Student: The target is a DUF4145 domain-containing protein from Eikenella.

Target sequence: MTASPFNFEMFIEHLPVTSIERMELVKSALSTLDVIGSVLRTHLAAEQIIEAWIYAACNRANFFANTSTIFAAKRKIAVNLGLPNAVSELFHNVARIRNRFAHNQSVTEIDAELVAKIKEQLFSLMPEWRHDPDIGITFFRKDGSTEFEARLNDPNQPPHVMLAMIVSFVALFLANKTKEKHLSIKPCSYPC

Starting minibinder: MKEEQIEAIRRFIEENFDEIMRRGVFSLNQLLFALILYVPGPLPSPREVEEAARRIVEEVIRRR

Computed backbone of the complex, before any changes:
């Protein structure tokens, strides 16, 4: 099937981490003391990444306007539009964490074993990060000092911080992967 | 870091300076995405990007 070229600019424009305004969702998921609220925000960020993929693959930024489409269906649509299966499976596990809270209001803890599995899924996508102590997320104040930081390989990270960080790195992975395809008419040295 | 990577980070900070000042914050991830958008080739390490960003913010503040 011949499809329109993947719209790289539209993909980047709709990611939840690329504009200062959109970063607020991820920042709030990282910084809140409300574990359930953090997981819900993280799942919303994952859904926004899936939607950005679909918009870019279909070249249509309002693809879901006037429709109601569940996350599982969006993941399957995205896979049919070329999203790597490994990313879909990672986001499925994010949804499993969110669903525990939706089905049982007495559940207040994240399944840390499932977060560890999700972390291993990220490392399978980005194996060079597995042992790098510097990989993480940093927010800078306007004077350049650090407001907040978290590191992927810090053994003391709370599970909800880890989950939000991982989802933001999946966005980075997808952006870097699609950059190769976008720039295919120029020499490109980044394997994935 | 390559000179064009440093220039991409500088451009992000300069082009978004009013918004960065208004919100009081920006992130490493936004700088990495700017590099993805504008500079071919592999990304520099997050540590290198952080160090470059701190120097560039200081420079931009001094000029304004």
């Amino acid at each position: 099937m011949t499809a329109s070229p993947f719209n790289f600019e539209m993909f980047i424009e709709h990611l939840p981490v690329t504009s200062i305004e959109r970063m607020e969702l991820v920042k709030s998921a990282l910084s809140t003391l409300d574990v359930i609220g953090s997981v819900l925000r993280t799942h919303l960020a994952a859904e926004q990444i899936i939607e950005a993929w679909i918009y870019a693959a279909c070249n249509r930024a309002n693809f879901f306007a006037n429709t109601s489409t569940i996350f599982a269906a969006k993941r399957k649509i995205a896979v049919n539009l070329g999203l790597p299966n490994a990313v879909s499976e990672l986001f499925h596990n994010v949804a499993r964490i969110r669903n525990r809270f939706a089905h049982n209001q007495s559940v207040t803890e994240i399944d840390a074993e499932l977060v560890a599995k999700i972390k291993e899924q990220l490392f399978s996508l980005m194996p060079e990060w597995r042992h790098d102590p510097d990989i993480g997320i940093t927010f800078f104040r306007k004077d350049g000092s650090t407001e907040f930081e978290a590191r992927l390989n810090d053994p003391n990270q709370p599970p909800h911080v880890m989950l939000a960080m991982i989802v933001s790195f999946v966005a980075l992975f997808l952006a870097n992967k699609t950059k190769e395809k976008h720039l295919s008419i120029k020499p490109c040295s980044y394997p994935c | 870091m390559k000179e064009e990577q440093i220039e991409a980070i500088r451009r992000f900070i300069e082009e978004n300076f009013d918004e960065i000042m208004r919100r009081g914050v920006f992130s490493l991830n936004q700088l990495l995405f700017a590099l993805i958008l504008y500079v071919p080739g592999p990304l520099p390490s997050p540590r290198e990007v952080e160090e470059a960003a701190r120097r560039i913010v200081e420079e931009v503040i001094r000029r304004r």

Tutor: All the structures and outcomes here are predicted by models, and none has been checked by experiment.

Student: What happens if the binder's Gln30 goes to Leu?

Tutor: That is predicted to weaken binding. Gln30, in the second helix, hydrogen-bonds to the backbone of target Ser19 and lies against Ile20 and Met23. Leucine's side chain cannot make that bond, which may be the cause, but the mutant's placement is too uncertain to read its contacts. The starting design remains the running best.

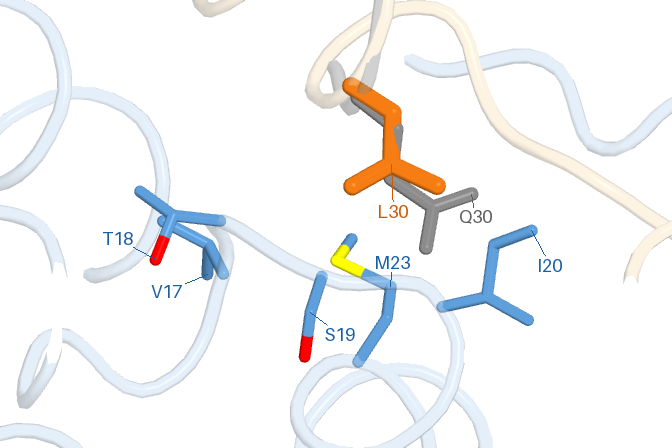
Gln30 to Leu near target Ser19, Ile20 and Met23, with the old side chain gray, the new one orange and target residues blue. Only one of the repeated predictions is pictured each time, with dashes for its possible hydrogen bonds; only those that persist from model to model count as bonds in the text.

Student: And Ile36 to Val, in the same helix?

Tutor: It is predicted to diminish binding, so Ile36 stays. The shorter valine still meets the target's Ala175, Asn176 and Lys179 but no longer reaches Phe8 or Leu172, probably leaving hydrophobic surface uncovered.

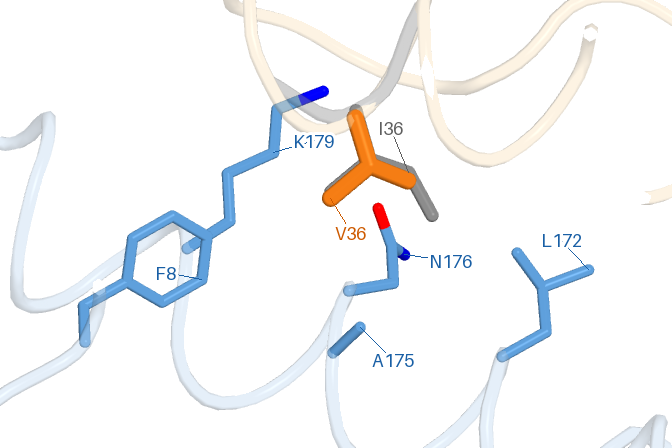
Ile36 to Val beside target Phe8, Leu172, Ala175, Asn176 and Lys179.

Student: What about Phe26 to Ile, Ser27 to Glu and Gln30 to Tyr together?

Tutor: This design is predicted to weaken binding greatly and is dropped. Originally, the binder's loop residues Phe26 and Ser27 rest on the target's strand residues Phe140 and Phe139, respectively, while Gln30 bonds to Ser19. The mutant cannot be positioned reliably, and no single mutation can be blamed.

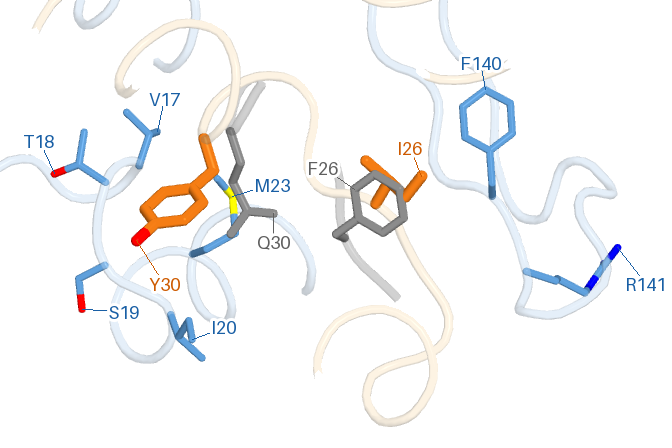
Gln30 to Tyr and Phe26 to Ile near target Ser19, Ile20, Met23 and Phe140.

Student: How about Met21 to Asp, Arg23 to Tyr and Val25 to Ser?

Tutor: Together they are predicted to boost binding greatly, giving a new running best. In the first helix, Asp21 keeps methionine's contact with target Lys142 and adds a salt bridge. In the loop, Tyr23 gives up arginine's salt bridge to target Glu24 but lies across Ile20, Glu21 and Glu24. Ser25 loses valine's contact with target Phe140, stays against Phe139, and hydrogen-bonds to Lys27 and Glu147. The added polar pairings plausibly outweigh the losses, which include binder Gly24's backbone bond to Lys142, but the credit belongs to the set.

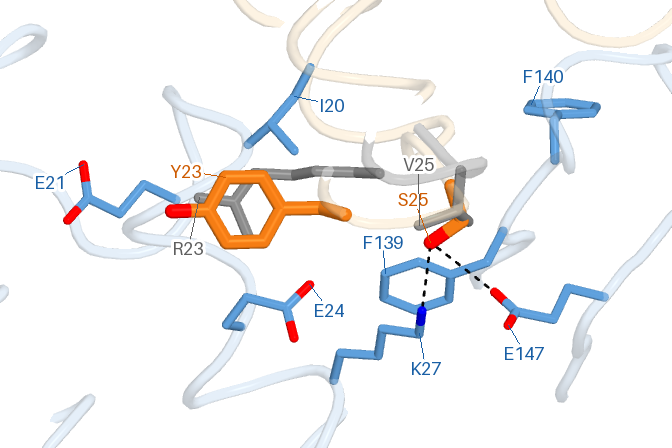
Val25 to Ser and Arg23 to Tyr among target Ile20, Glu21, Glu24, Lys27, Phe139 and Glu147.

Student: What does Phe33 to Leu do in the second helix?

Tutor: It is predicted to strengthen binding and joins the running best. Leucine retains the target's Ile12, Thr18 and Leu172 while losing Leu15, Val17, Ala171 and Ala175. Meanwhile, binder Asn29 gains a hydrogen bond to target Ser168 and contact with Leu172, and binder Leu37 reaches Ile12. The smaller side chain may let the helix settle better, although backbone bonds from binder Val39 and Gly41 to target Lys179 disappear.

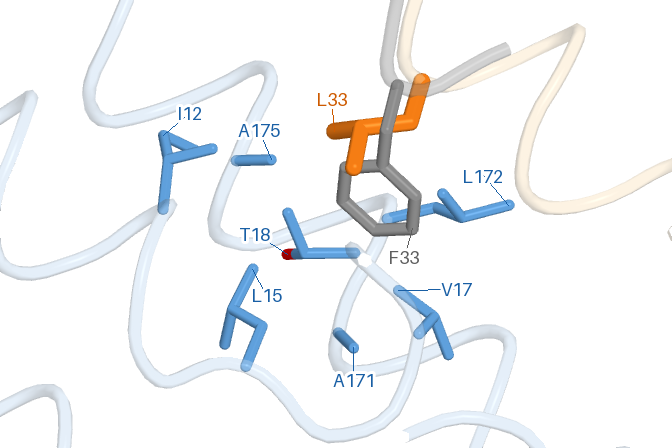
Phe33 to Leu beside target Ile12, Leu15, Val17, Thr18 and Leu172.

Student: And Arg47 to Met, in the third helix?

Tutor: The change is predicted to diminish binding, so arginine stays. Both side chains touch target Asp134, but neutral methionine cannot form arginine's salt bridge, the likely reason.

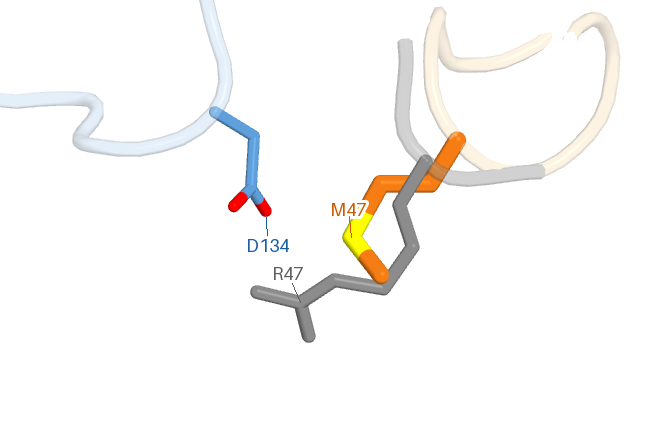
Arg47 to Met next to target Asp134.

Student: Further along that helix, what about Val57 to Ala?

Tutor: Alanine is predicted to boost binding and is carried forward. Valine sits against the target's loop at Asp143 and Gly144, whereas alanine only grazes it, and binder Arg54 loses its hydrogen bond to the Gly144 backbone. These contacts don't explain the gain.

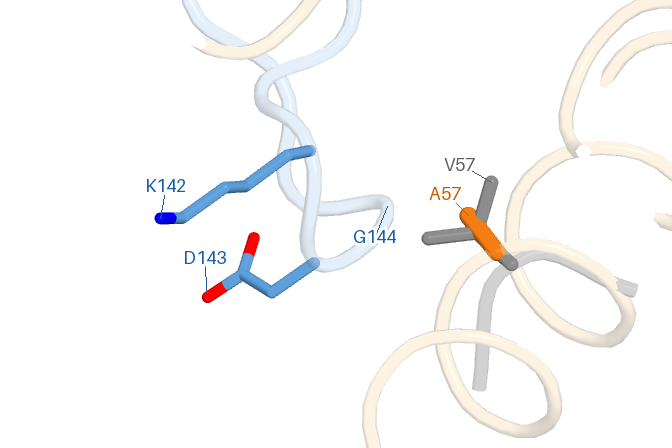
Val57 to Ala beside target Lys142, Asp143 and Gly144.

Student: Suppose we combine Leu28 to Phe, Ile36 to Leu and Glu50 to Ala?

Tutor: The combination is predicted to weaken binding and is set aside. Phe28 preserves the backbone hydrogen bond with target Thr138 and adds contact with Ile135 and Phe169. However, Leu36 loses target Lys179, and Ala50 forfeits glutamate's hydrogen bond to Thr138 and salt bridge to Arg151. Those losses may dominate, though the effects cannot be separated.

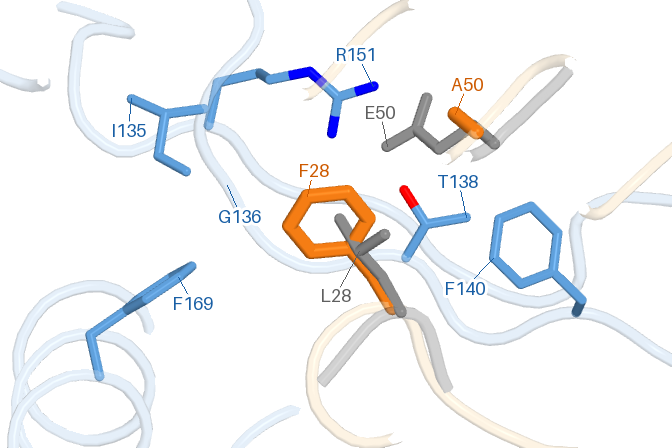
Leu28 to Phe and Glu50 to Ala near target Ile135, Thr138, Phe140, Arg151 and Phe169.

Student: What about Leu37 to Asn?

Tutor: Predicted binding is essentially unchanged, and Leu37 stays. Asparagine keeps target Ile12 but loses Phe8, while binder Leu33 and Ile36 pick up target Leu15 and Ala175, perhaps compensating.

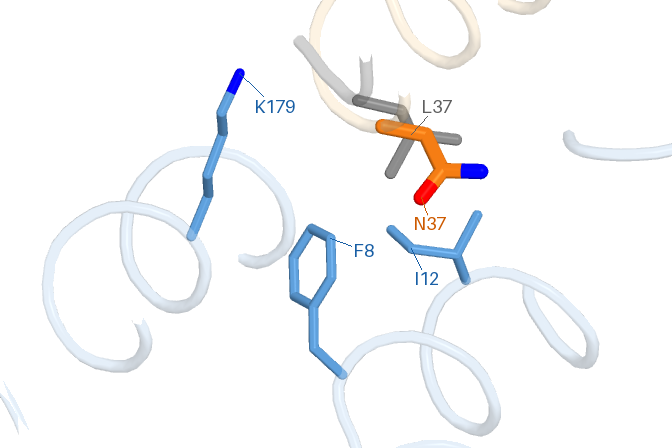
Leu37 to Asn near target Phe8, Ile12 and Lys179.

Student: And Glu58 to Asp?

Tutor: It makes no clear difference to predicted binding, so it isn't adopted. Either acid, here in the third helix, only brushes target Asp143.

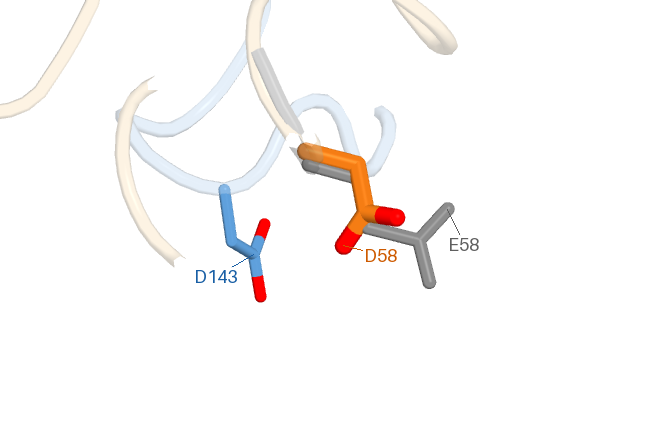
Glu58 to Asp near target Asp143.

Student: What if Leu33 goes back to Phe?

Tutor: The reversal is predicted to diminish binding, so leucine remains. The ring regains the target's Leu15, Val17, Ala171 and Ala175, but binder Asn29 loses Ser168 and Leu172, and binder Leu37 loses Ile12. Again, bulk here seems to cost the neighbors their contacts.

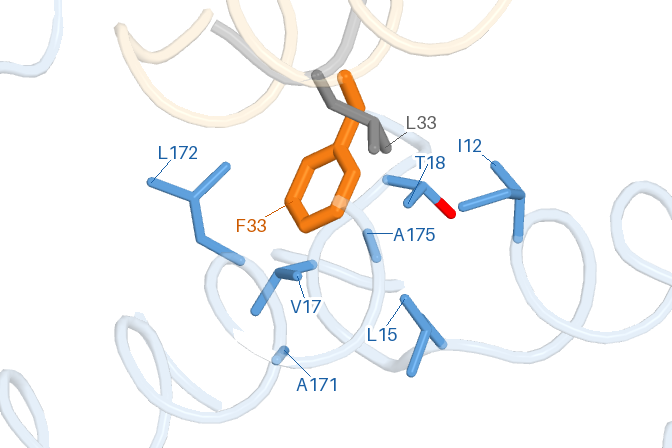
Leu33 to Phe among target Leu15, Val17, Thr18, Ala171, Leu172 and Ala175.

Student: And Leu33 to Phe along with Ile36 to Gly and Arg54 to Lys?

Tutor: These are predicted to weaken binding, leaving the running best as it is. Gly36 largely withdraws from target Asn176 and Lys179, which Phe33 now touches as it leaves Leu172. Lys54 meets target Gly144 but lacks arginine's contact with Phe140 and hydrogen bond to Thr146. Phe33 is unfavorable by itself, so the other mutations' roles are unclear.

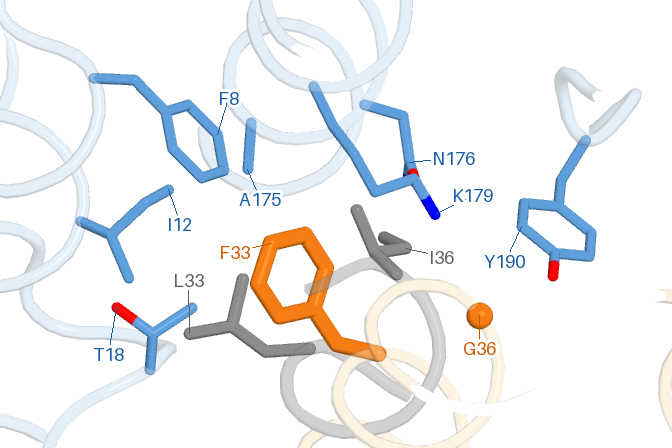
Leu33 to Phe and Ile36 to Gly near target Ile12, Thr18, Ala175, Asn176 and Lys179.

Student: What does Phe26 to Gln do?

Tutor: It is predicted to diminish binding sharply, and Phe26 is retained. The backbone hydrogen bond with target Phe140 survives, but glutamine lies against Ile20 instead of covering Phe140. That suggests the aromatic contact matters in its own right.

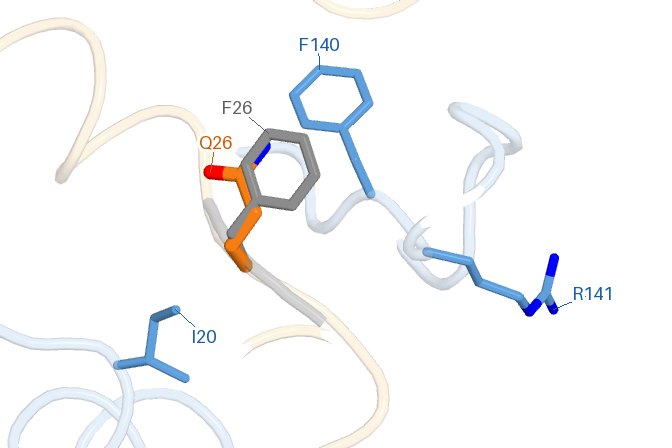
Phe26 to Gln near target Ile20, Phe140 and Arg141.

Student: How about Ala53 to Met, in the third helix?

Tutor: Methionine is predicted to weaken binding substantially, so alanine stays. Both touch target Phe140, but methionine extends to Gly144, and binder Arg54 loses its contact with Phe140. The longer side chain probably crowds this spot.

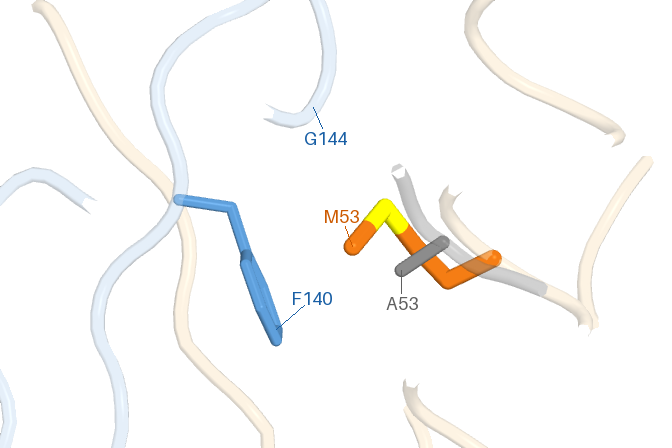
Ala53 to Met beside target Phe140 and Gly144.

Student: And Asn16 to Leu, in the first helix?

Tutor: This is predicted to diminish binding greatly and is not kept. Both residues hardly reach target Ile20. Binder Phe12 loses contact with Ile20, but the contacts don't account for so large an effect.

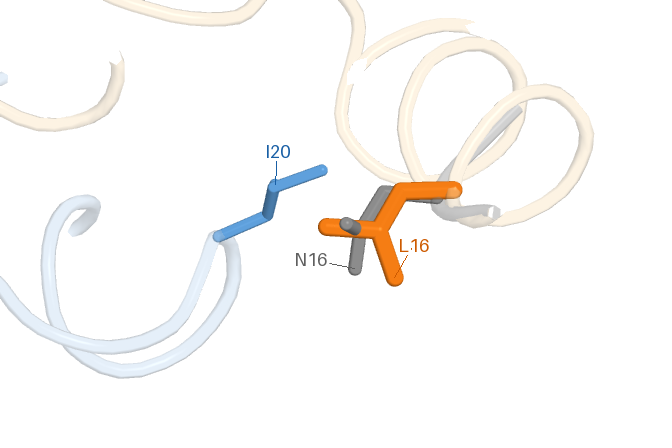
Asn16 to Leu near target Ile20.

Student: What about Glu58 to Tyr?

Tutor: Predicted binding stays about level, so Glu58 remains. Tyrosine, like glutamate, just skims target Asp143, suggesting a tolerant position at the interface's edge.

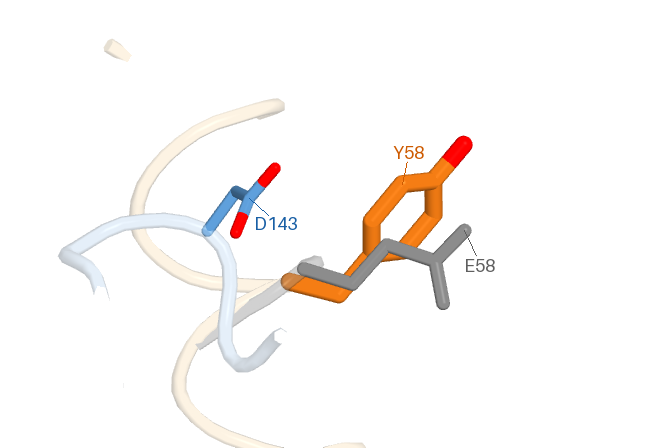
Glu58 to Tyr near target Asp143.

Student: Which design is best overall?

Tutor: The one carrying Met21 to Asp, Arg23 to Tyr, Val25 to Ser, Phe33 to Leu and Val57 to Ala. Its interface is confidently modelled, and it is predicted to bind much more strongly than the starting design.

Final sequence: MKEEQIEAIRRFIEENFDEIDRYGSFSLNQLLLALILYVPGPLPSPREVEEAARRIAEEVIRRR

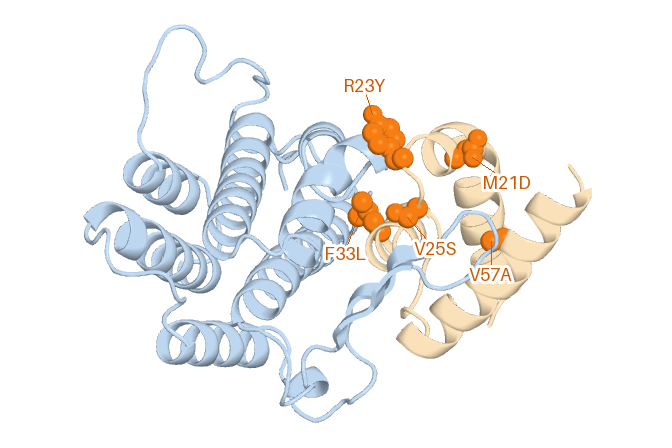
The final complex, with the target pale blue, the binder pale orange and side chains that differ from the start as orange spheres.

Student: So what does this target want from a binder?

Tutor: The predictions favor a binder whose backbone pairs with the target's strand at Thr138 and Phe140, with aromatic Phe26 and small Ala53 against Phe140. Along the target's helices, they favor binder Leu33 and Ile36: hydrophobic, and of the right size.

They also favor matched polar groups: binder Gln30 for the target's Ser19 backbone, Arg47 for Asp134 and, as a set, Asp21, Tyr23 and Ser25 for Lys142, Glu24, Lys27 and Glu147. Binder Glu50 and Arg54 look worth keeping, though neither is changed alone. Binder position 58 appears permissive, and 37 accepts asparagine.

In the binder, the predictions argue against extra bulk at 33, 53 and 57, shortening Ile36, making Phe26 polar, removing Arg47's charge, and putting leucine at 16 or 30.